# Mutating a minibinder against a dienelactone hydrolase family protein

The target is a dienelactone hydrolase family protein from Sphingomonadales.

Target sequence: MGVEPVAFDHDGIAYGAALVRPVGTPRGAVLILPTIANRNEAMDRRARMLADAGFVAVIGDFYGARAPADFDAVMQAGRAMMADTPRFREVLNANLMAARQTVPDMPFATIGFCMGGKAVLELARGGADMRAAISFHGLLATDCPASGAIDPVILVCHGDADPMVPRSDVAAFEAEMDAADAAWQLMVFGGAKHGFTDPASDLRDNPAVAYDARADRQSWSAAMLLLDEIFPR

Starting minibinder: MPKIKVVLYRDGSLDVEAEGENAEQAANIAFAMVGLAFVGLPKDIDPNDPRHKEHAANLEEFAKKHGIDLVIELEDVKQ

A model of the two together, with the target as the first chain:
Amino acid sequence: MGVEPVAFDHDGIAYGAALVRPVGTPRGAVLILPTIANRNEAMDRRARMLADAGFVAVIGDFYGARAPADFDAVMQAGRAMMADTPRFREVLNANLMAARQTVPDMPFATIGFCMGGKAVLELARGGADMRAAISFHGLLATDCPASGAIDPVILVCHGDADPMVPRSDVAAFEAEMDAADAAWQLMVFGGAKHGFTDPASDLRDNPAVAYDARADRQSWSAAMLLLDEIFPR
Amino acid sequence: MPKIKVVLYRDGSLDVEAEGENAEQAANIAFAMVGLAFVGLPKDIDPNDPRHKEHAANLEEFAKKHGIDLVIELEDVKQ
Repeated sequence: MGVEPVAFDHDGIAYGAALVRPVGTPRGAVLILPTIANRNEAMDRRARMLADAGFVAVIGDFYGARAPADFDAVMQAGRAMMADTPRFREVLNANLMAARQTVPDMPFATIGFCMGGKAVLELARGGADMRAAISFHGLLATDCPASGAIDPVILVCHGDADPMVPRSDVAAFEAEMDAADAAWQLMVFGGAKHGFTDPASDLRDNPAVAYDARADRQSWSAAMLLLDEIFPR
Repeated sequence: MPKIKVVLYRDGSLDVEAEGENAEQAANIAFAMVGLAFVGLPKDIDPNDPRHKEHAANLEEFAKKHGIDLVIELEDVKQ
């Protein structure tokens, strides 16, 4: 499958999202918000899986032309972006808008991993127009809770052993979703840690991060079932 | 057991101090965990806020189970 660039500018910064088209008529479109590492082979694999399922897949770009050069700089840039919620939501909406302009008249869902898992929830909290927001091992806390109704269907796939998301954050998230009248689902994997969807997590040499093959397969299956319900073949 | 101190400032910046054998690796682990765990909490960090204390205690306990003596401090400004 060919990769098509999606170039856009936001706030004086040039961005480059990546689009993969399905064979035949698309069922709909999915914006993939990546990990803090931005687009990589793991995100490309997910885009191909979505395209094989009949979706236009678009991998977002957090950093644009200011993409960090090394690990410490990437961590600092991603953290700074997530800590500035209004600006984070502006960059996320710019990605969604650029994707929509590339494939007009098509309904969108969003999925995201790690930082991207927080990103899809921030889009939903901010009132973005999408059918579903699906978070994989994302950060659940926010300093800007939803102030109105959340329209997309929400699926969160959460690792119970993720030390960066204590159970009190999960409880607060559930309360927020109820207060926002969201249609929400939470799938919790006992023993699963941060980054449980990515085999490369086991190479990070970090006890907070680990691949979990069962959680990976079952969370992806749940996401696909939700997308099948929302987007007819 | 390496000893790692992470100082989280009101503006969201971090300083990491490390000592002991394998302290560099332990510092990298602590930096990544603390750097992500607090991004969704209120920016006006109060060292006595129960939410910030709970996150810090949770990470400190996790680190100890994995052989890292982690202390997280919440500070107003960087010196």

Every structure and outcome here comes from computed models, with nothing measured in the lab.

## Round 1: F62V

Does F62V sacrifice predicted binding strength?

Prediction: Yes, a great deal of it, so the starting design remains the parent.

On the binder's second helix, Phe62 rests against the target's Pro163, Pro207 and Ala208. Valine keeps the prolines but no longer reaches Ala208, and the binder's Met33 loses Ala208 too. A small, branched side chain probably leaves this nonpolar patch underfilled.

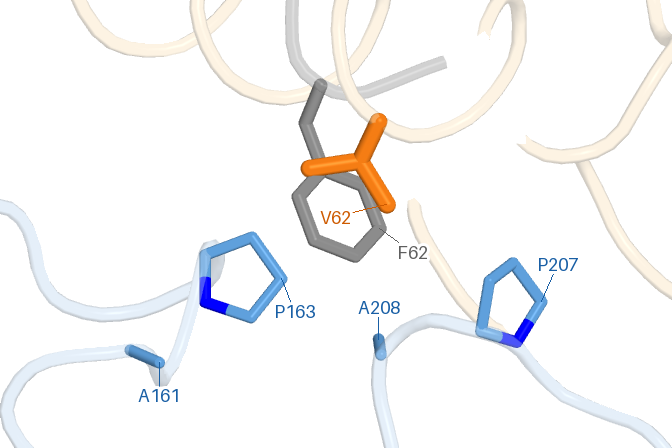
F62V, with the old side chain in gray, the new one in orange, and target residues Ala161, Pro163, Pro207 and Ala208 in blue. Dashes in these pictures mark polar contacts in a single prediction; the description keeps to bonds found in a majority of the models.

## Round 2: L36V and H55W

In which direction do L36V and H55W push modelled binding?

Prediction: Sharply downward. The parent stays.

In the binder's first helix, Val36 still touches the target's Met164, as leucine did. In the second, Trp55 keeps histidine's contacts with target Pro166 and Asp169 and adds Ala141. However, binder Gly40 loses its backbone hydrogen bonds to target Thr142 and Asp143. That loss may explain the drop, though neither mutation can be singled out.

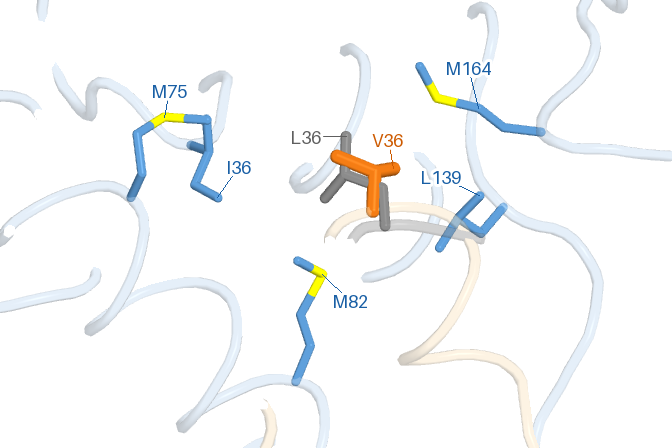
L36V beside target residues Ile36, Met75, Met82, Leu139 and Met164.

## Round 3: G35Y and V39A

Would the variant with G35Y and V39A be expected to bind more weakly than the parent, or more strongly?

Prediction: Probably neither. They are roughly equal, and the parent is kept.

Both mutations sit in the first helix. Gly35 only grazes the target's Arg79, whereas tyrosine lies against it and Gln76. Trimming Val39 to alanine gives up target Arg79 and Lys118, leaving Met82. The gains and losses may cancel.

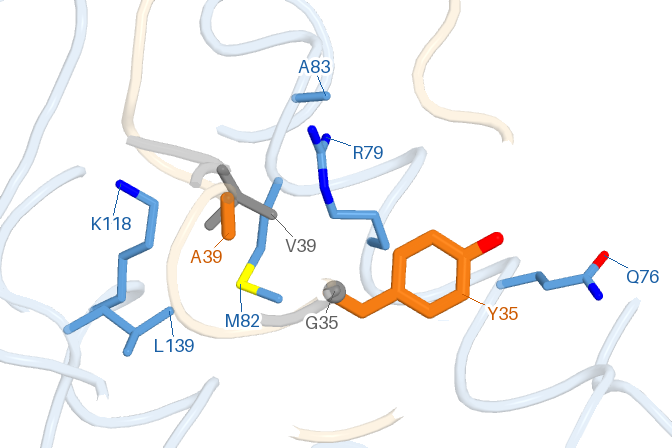
G35Y and V39A with target residues including Gln76, Arg79, Met82 and Lys118.

## Round 4: A37L and F62L

Can the variant with A37L and F62L out-bind the parent in the model?

Prediction: No, it falls far short and is dropped.

In the parent, first-helix Ala37 sits against the target's Met164, while Phe62 covers the patch around target Pro163. The variant cannot be placed reliably, so its contacts are unknown. Crowding at position 37 and loss of the ring at 62 are both plausible causes.

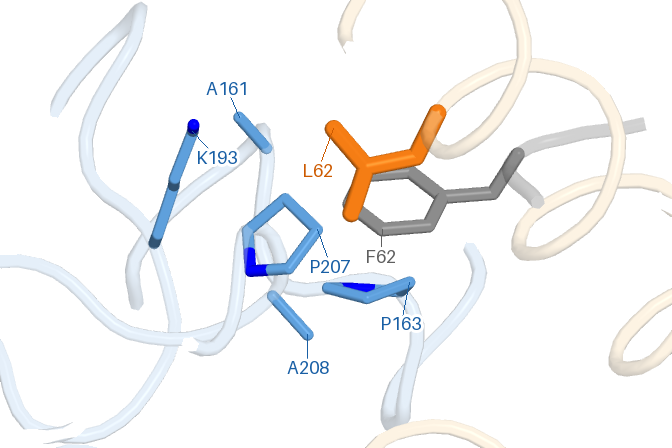
F62L near target residues including Pro163, Lys193, Pro207 and Ala208.

## Round 5: V39A and N58H

Do V39A and N58H sacrifice computed binding strength?

Prediction: Yes, strength is lost, and neither mutation is kept.

Ala39 again lets go of the target's Arg79 and Lys118. On the second helix, Asn58 hydrogen-bonds to the backbone of target Pro163, while histidine merely leans on Pro163 and Pro166. The binder's Gly12 and Lys43 also lose hydrogen bonds, so the cost may be spread across several sites.

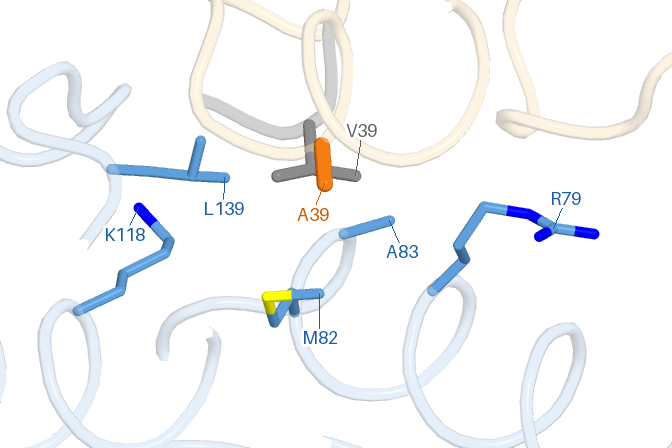
V39A among target residues Arg79, Met82, Ala83, Lys118 and Leu139.

## Round 6: A32F

In which direction does A32F push predicted binding?

Prediction: Upward. This variant becomes the parent.

Ala32, on the first helix, hardly reaches the target. Phenylalanine extends far enough to settle against the target's Met75, Met164 and Val209. Flexible methionines fit well around aromatic rings, and the gain likely comes from filling hydrophobic space that alanine leaves open.

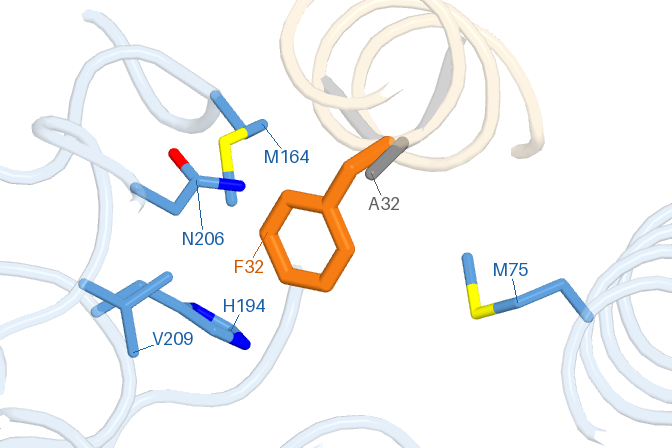
A32F with target residues Met75, Met164, His194, Asn206 and Val209.

## Round 7: G35E and F62M

Would G35E with F62M make modelled binding weaker than the parent's, or stronger?

Prediction: Much weaker, most likely. Both are discarded.

Glutamate adds a charge where the binder's Gly35 skims target Arg79, and methionine replaces the ring on target Pro163, Pro207 and Ala208. An acid near arginine looks attractive, but the model gives no dependable complex, so contacts cannot tell us which mutation does the damage.

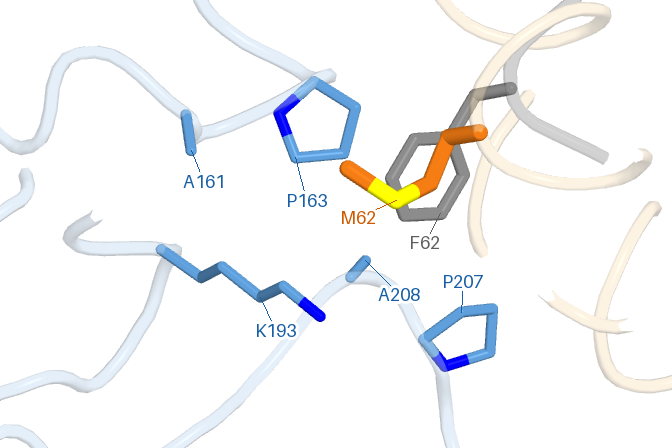
F62M beside target residues including Pro163, Pro207 and Ala208.

## Round 8: E54K and L59R

Can the variant with E54K and L59R be expected to out-bind the parent?

Prediction: No, it trails by a wide margin, and the parent stands.

On the parent's second helix, Glu54 hydrogen-bonds to target Ser168, and Leu59 nestles against target Pro163 and Met164. The variant's position on the target is too uncertain to read. Burying arginine's charge in a nonpolar spot could be costly, as could reversing the charge at 54.

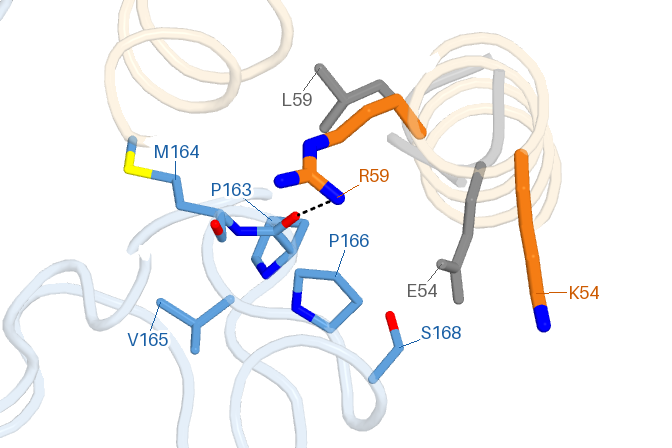
E54K and L59R with target residues including Pro163, Met164 and Ser168.

## Round 9: F31K and P42G

Do F31K and P42G sacrifice predicted binding strength?

Prediction: No, strength improves. Both join A32F in the parent.

First-helix Phe31 only brushes the target's Met75 and Gln76, while lysine forms a salt bridge with its Asp72. Binder loop position 42 makes glancing contact with target Asp143 as either proline or glycine. The charge pair is the more visible explanation, but a more flexible loop may also contribute.

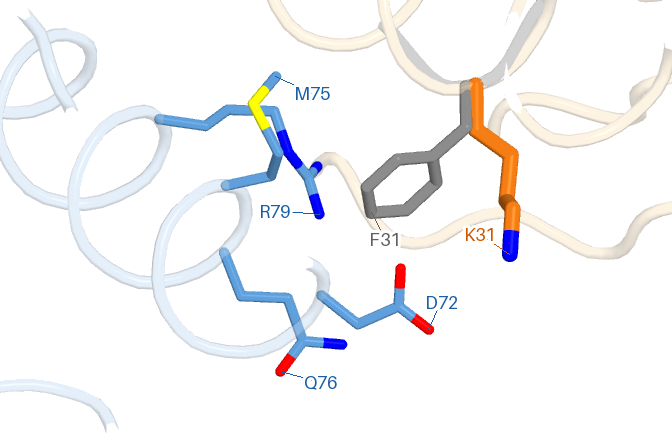
F31K near target residues Asp72, Met75, Gln76 and Arg79.

## Round 10: M33K and G40I

Which way do M33K and G40I push computed binding?

Prediction: Steeply downward, so neither carries forward.

The parent's first-helix Met33 lies against target Pro163, Met164 and Ala208, and its loop residue Gly40 bonds backbone to backbone with target Thr142 and Asp143. No trustworthy arrangement emerges for the variant. Lysine may suit the nonpolar surface poorly, and isoleucine may obstruct the close approach that glycine allows.

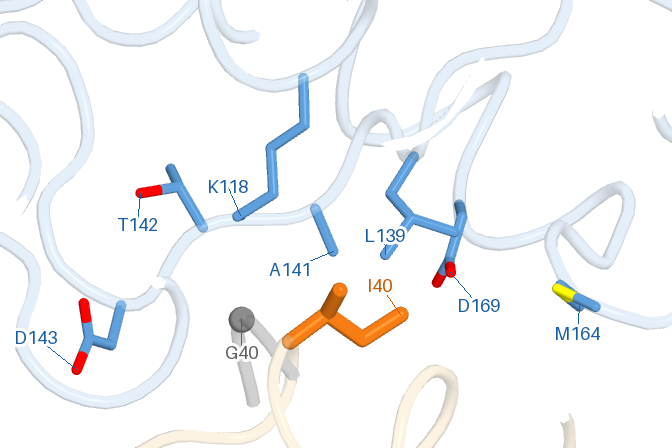
G40I among target residues including Leu139, Ala141, Thr142 and Asp143.

## Round 11: F32T

Would the F32T variant be predicted to bind more weakly than the parent, or more strongly?

Prediction: More weakly, most likely. Phe32 stays.

In this parent, the ring contacts the target's Met75, Met164, Ala208 and Val209. Threonine only skirts target Phe71, Met75 and Asn206. Like alanine, it appears too short to fill the hydrophobic site.

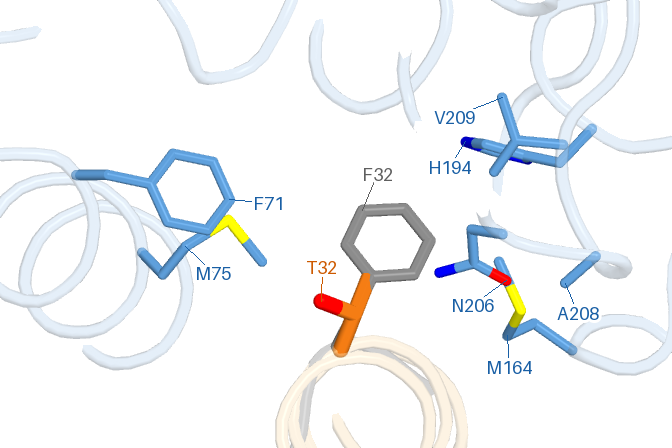
F32T with target residues including Phe71, Met75, Met164 and Val209.

## Round 12: G35Y and V39A

Can G35Y and V39A, added to the current parent, out-bind it in the model?

Prediction: Yes, they can, and the variant takes over as parent.

Where glycine hardly made contact, Tyr35 lies along the target's Met75, Gln76 and Arg79 and hydrogen-bonds to Gln76. Ala39 gives up valine's contact with target Leu139, keeps Arg79 and Met82, and adds a backbone hydrogen bond with Ala83. The backbones of binder Gly42 and Lys43 gain bonds to target Arg79 and Ala83, respectively.

This pair only ties in round 3. The parent has since acquired A32F, F31K and P42G, so the benefit seems to depend on that background, perhaps because Gly42 lets the loop settle differently.

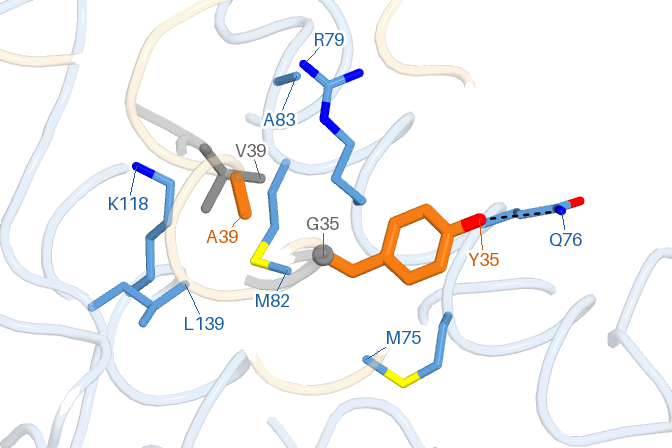
G35Y and V39A beside target residues including Met75, Gln76, Arg79, Met82 and Ala83.

## Round 13: F62L

Does F62L sacrifice modelled binding strength?

Prediction: Yes, it does, so the parent keeps Phe62.

Leucine holds on to the target's Pro163 and Ala208 but misses Pro207, and binder Phe32 loses touch with target Met164. Together with the valine result, this suggests that hydrophobicity alone is not enough here, and that the ring's breadth matters.

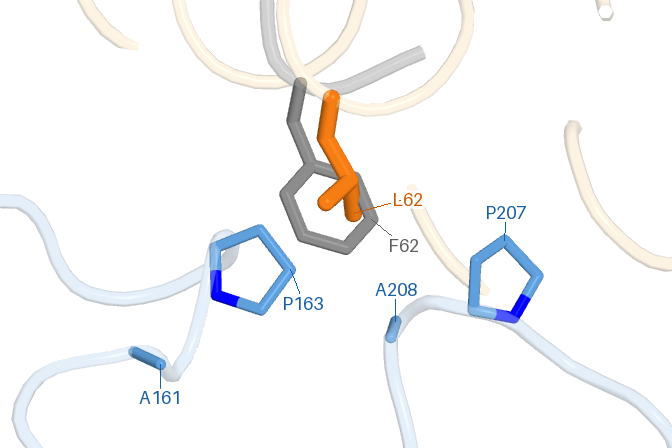
F62L with target residues Ala161, Pro163, Pro207 and Ala208.

## Round 14: V77A

In which direction does V77A push predicted binding?

Prediction: Nowhere much. It stays about level, and the parent is unchanged.

Position 77 lies in a loop near the binder's C-terminus. Neither valine nor alanine makes lasting contact with the target, which likely explains the tie.

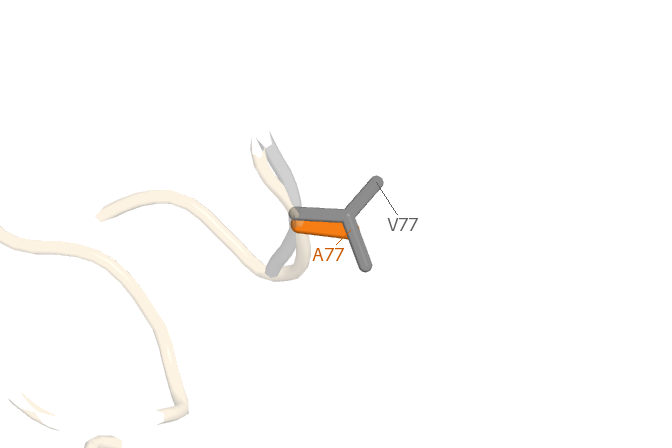
V77A, with no target residue close enough to draw.

## Round 15: K64A and V71E

Would K64A with V71E make computed binding weaker than the parent's, or stronger?

Prediction: Probably neither. The two designs are roughly equal, and the parent remains.

The binder's Lys64, on the second helix, and Val71, on the third strand, have no consistent contact with the target, and neither do their replacements. The tie says little about how these mutations affect the binder's own stability.

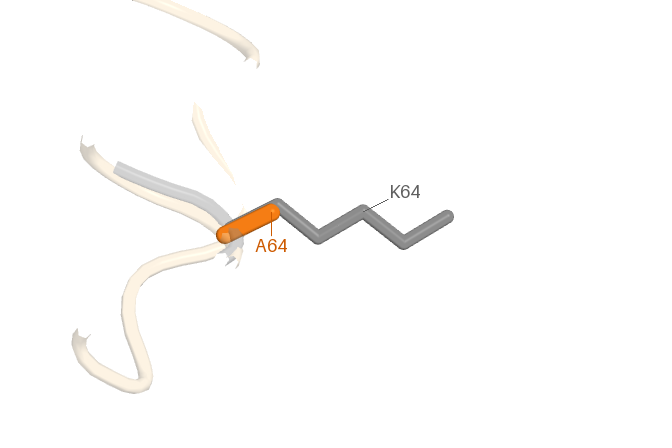
K64A, too far from the target for any of its residues to appear.

## Round 16: I29V

Can the I29V variant be expected to out-bind the parent?

Prediction: No, it ties, and Ile29 is retained.

On the first helix, valine meets the target's Asn206 and Pro207 just as isoleucine does. Both side chains are branched and nonpolar, and isoleucine's extra carbon seems dispensable.

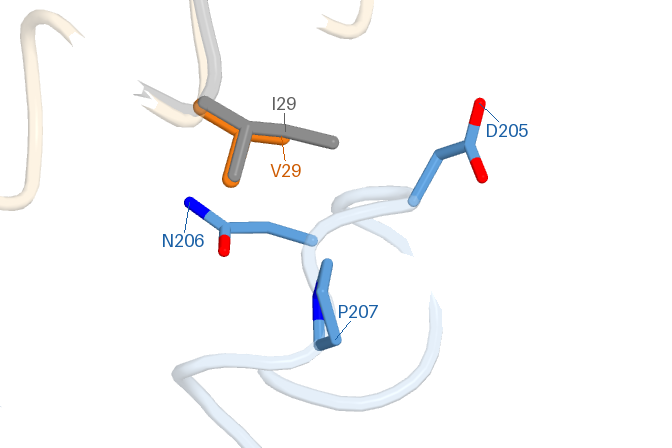
I29V next to target residues Asp205, Asn206 and Pro207.

## Round 17: M33E and F62A

Do M33E and F62A sacrifice predicted binding strength?

Prediction: Yes, strength drops, and the pair is set aside.

Glu33 keeps methionine's contacts with the target's Met164 and Ala208, but brings a charge to those nonpolar partners. Ala62 retains target Pro163 while losing Pro207 and Ala208. Either change could account for the decline.

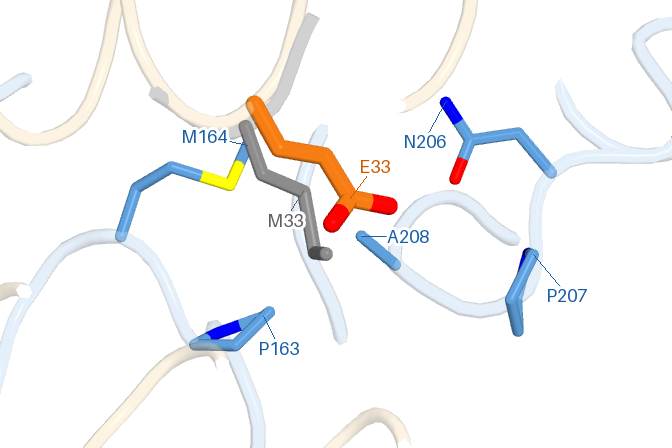
M33E among target residues including Pro163, Met164 and Ala208.

## The resulting design

The best design overall is the round 12 variant, which carries F31K, A32F, G35Y, V39A and P42G. Its predicted binding is far better than the start's, and its interface is modelled with confidence.

Final sequence: MPKIKVVLYRDGSLDVEAEGENAEQAANIAKFMVYLAFAGLGKDIDPNDPRHKEHAANLEEFAKKHGIDLVIELEDVKQ

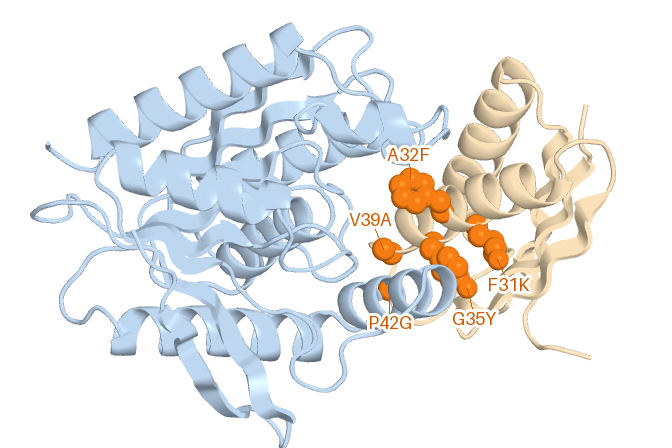
The whole final complex, with the target in pale blue, the binder in pale orange and side chains that differ from the start as orange spheres.

## What this target wants from a binder

The predictions favor large aromatic side chains at binder positions 32 and 62. Phe32 fills the site formed by the target's Met75, Met164 and Val209, and Phe62 spans its Pro163, Pro207 and Ala208. Single mutations support both, since every smaller residue compared directly fares worse. The binder's Met33, Leu36, Ala37 and Leu59 complete the nonpolar face, and position 29 accepts isoleucine or valine.

Around that face, the favored design has a lysine at 31 for target Asp72, a tyrosine at 35 for target Gln76 and Arg79, and small residues at 39, 40 and 42 whose backbones hydrogen-bond to the target. Its Glu54, His55 and Asn58 add polar contacts from the second helix. These positions were only mutated in pairs, so their individual preferences are less certain.

The predictions argue against shrinking either phenylalanine and, more tentatively, against charges at 33 or 59 and bulk at 37 or 40. They show no gain from the mutations tried away from the interface. They favor keeping the nonpolar face filled, placing charges beside complementary partners, and leaving the binder's loop room to meet the target's backbone.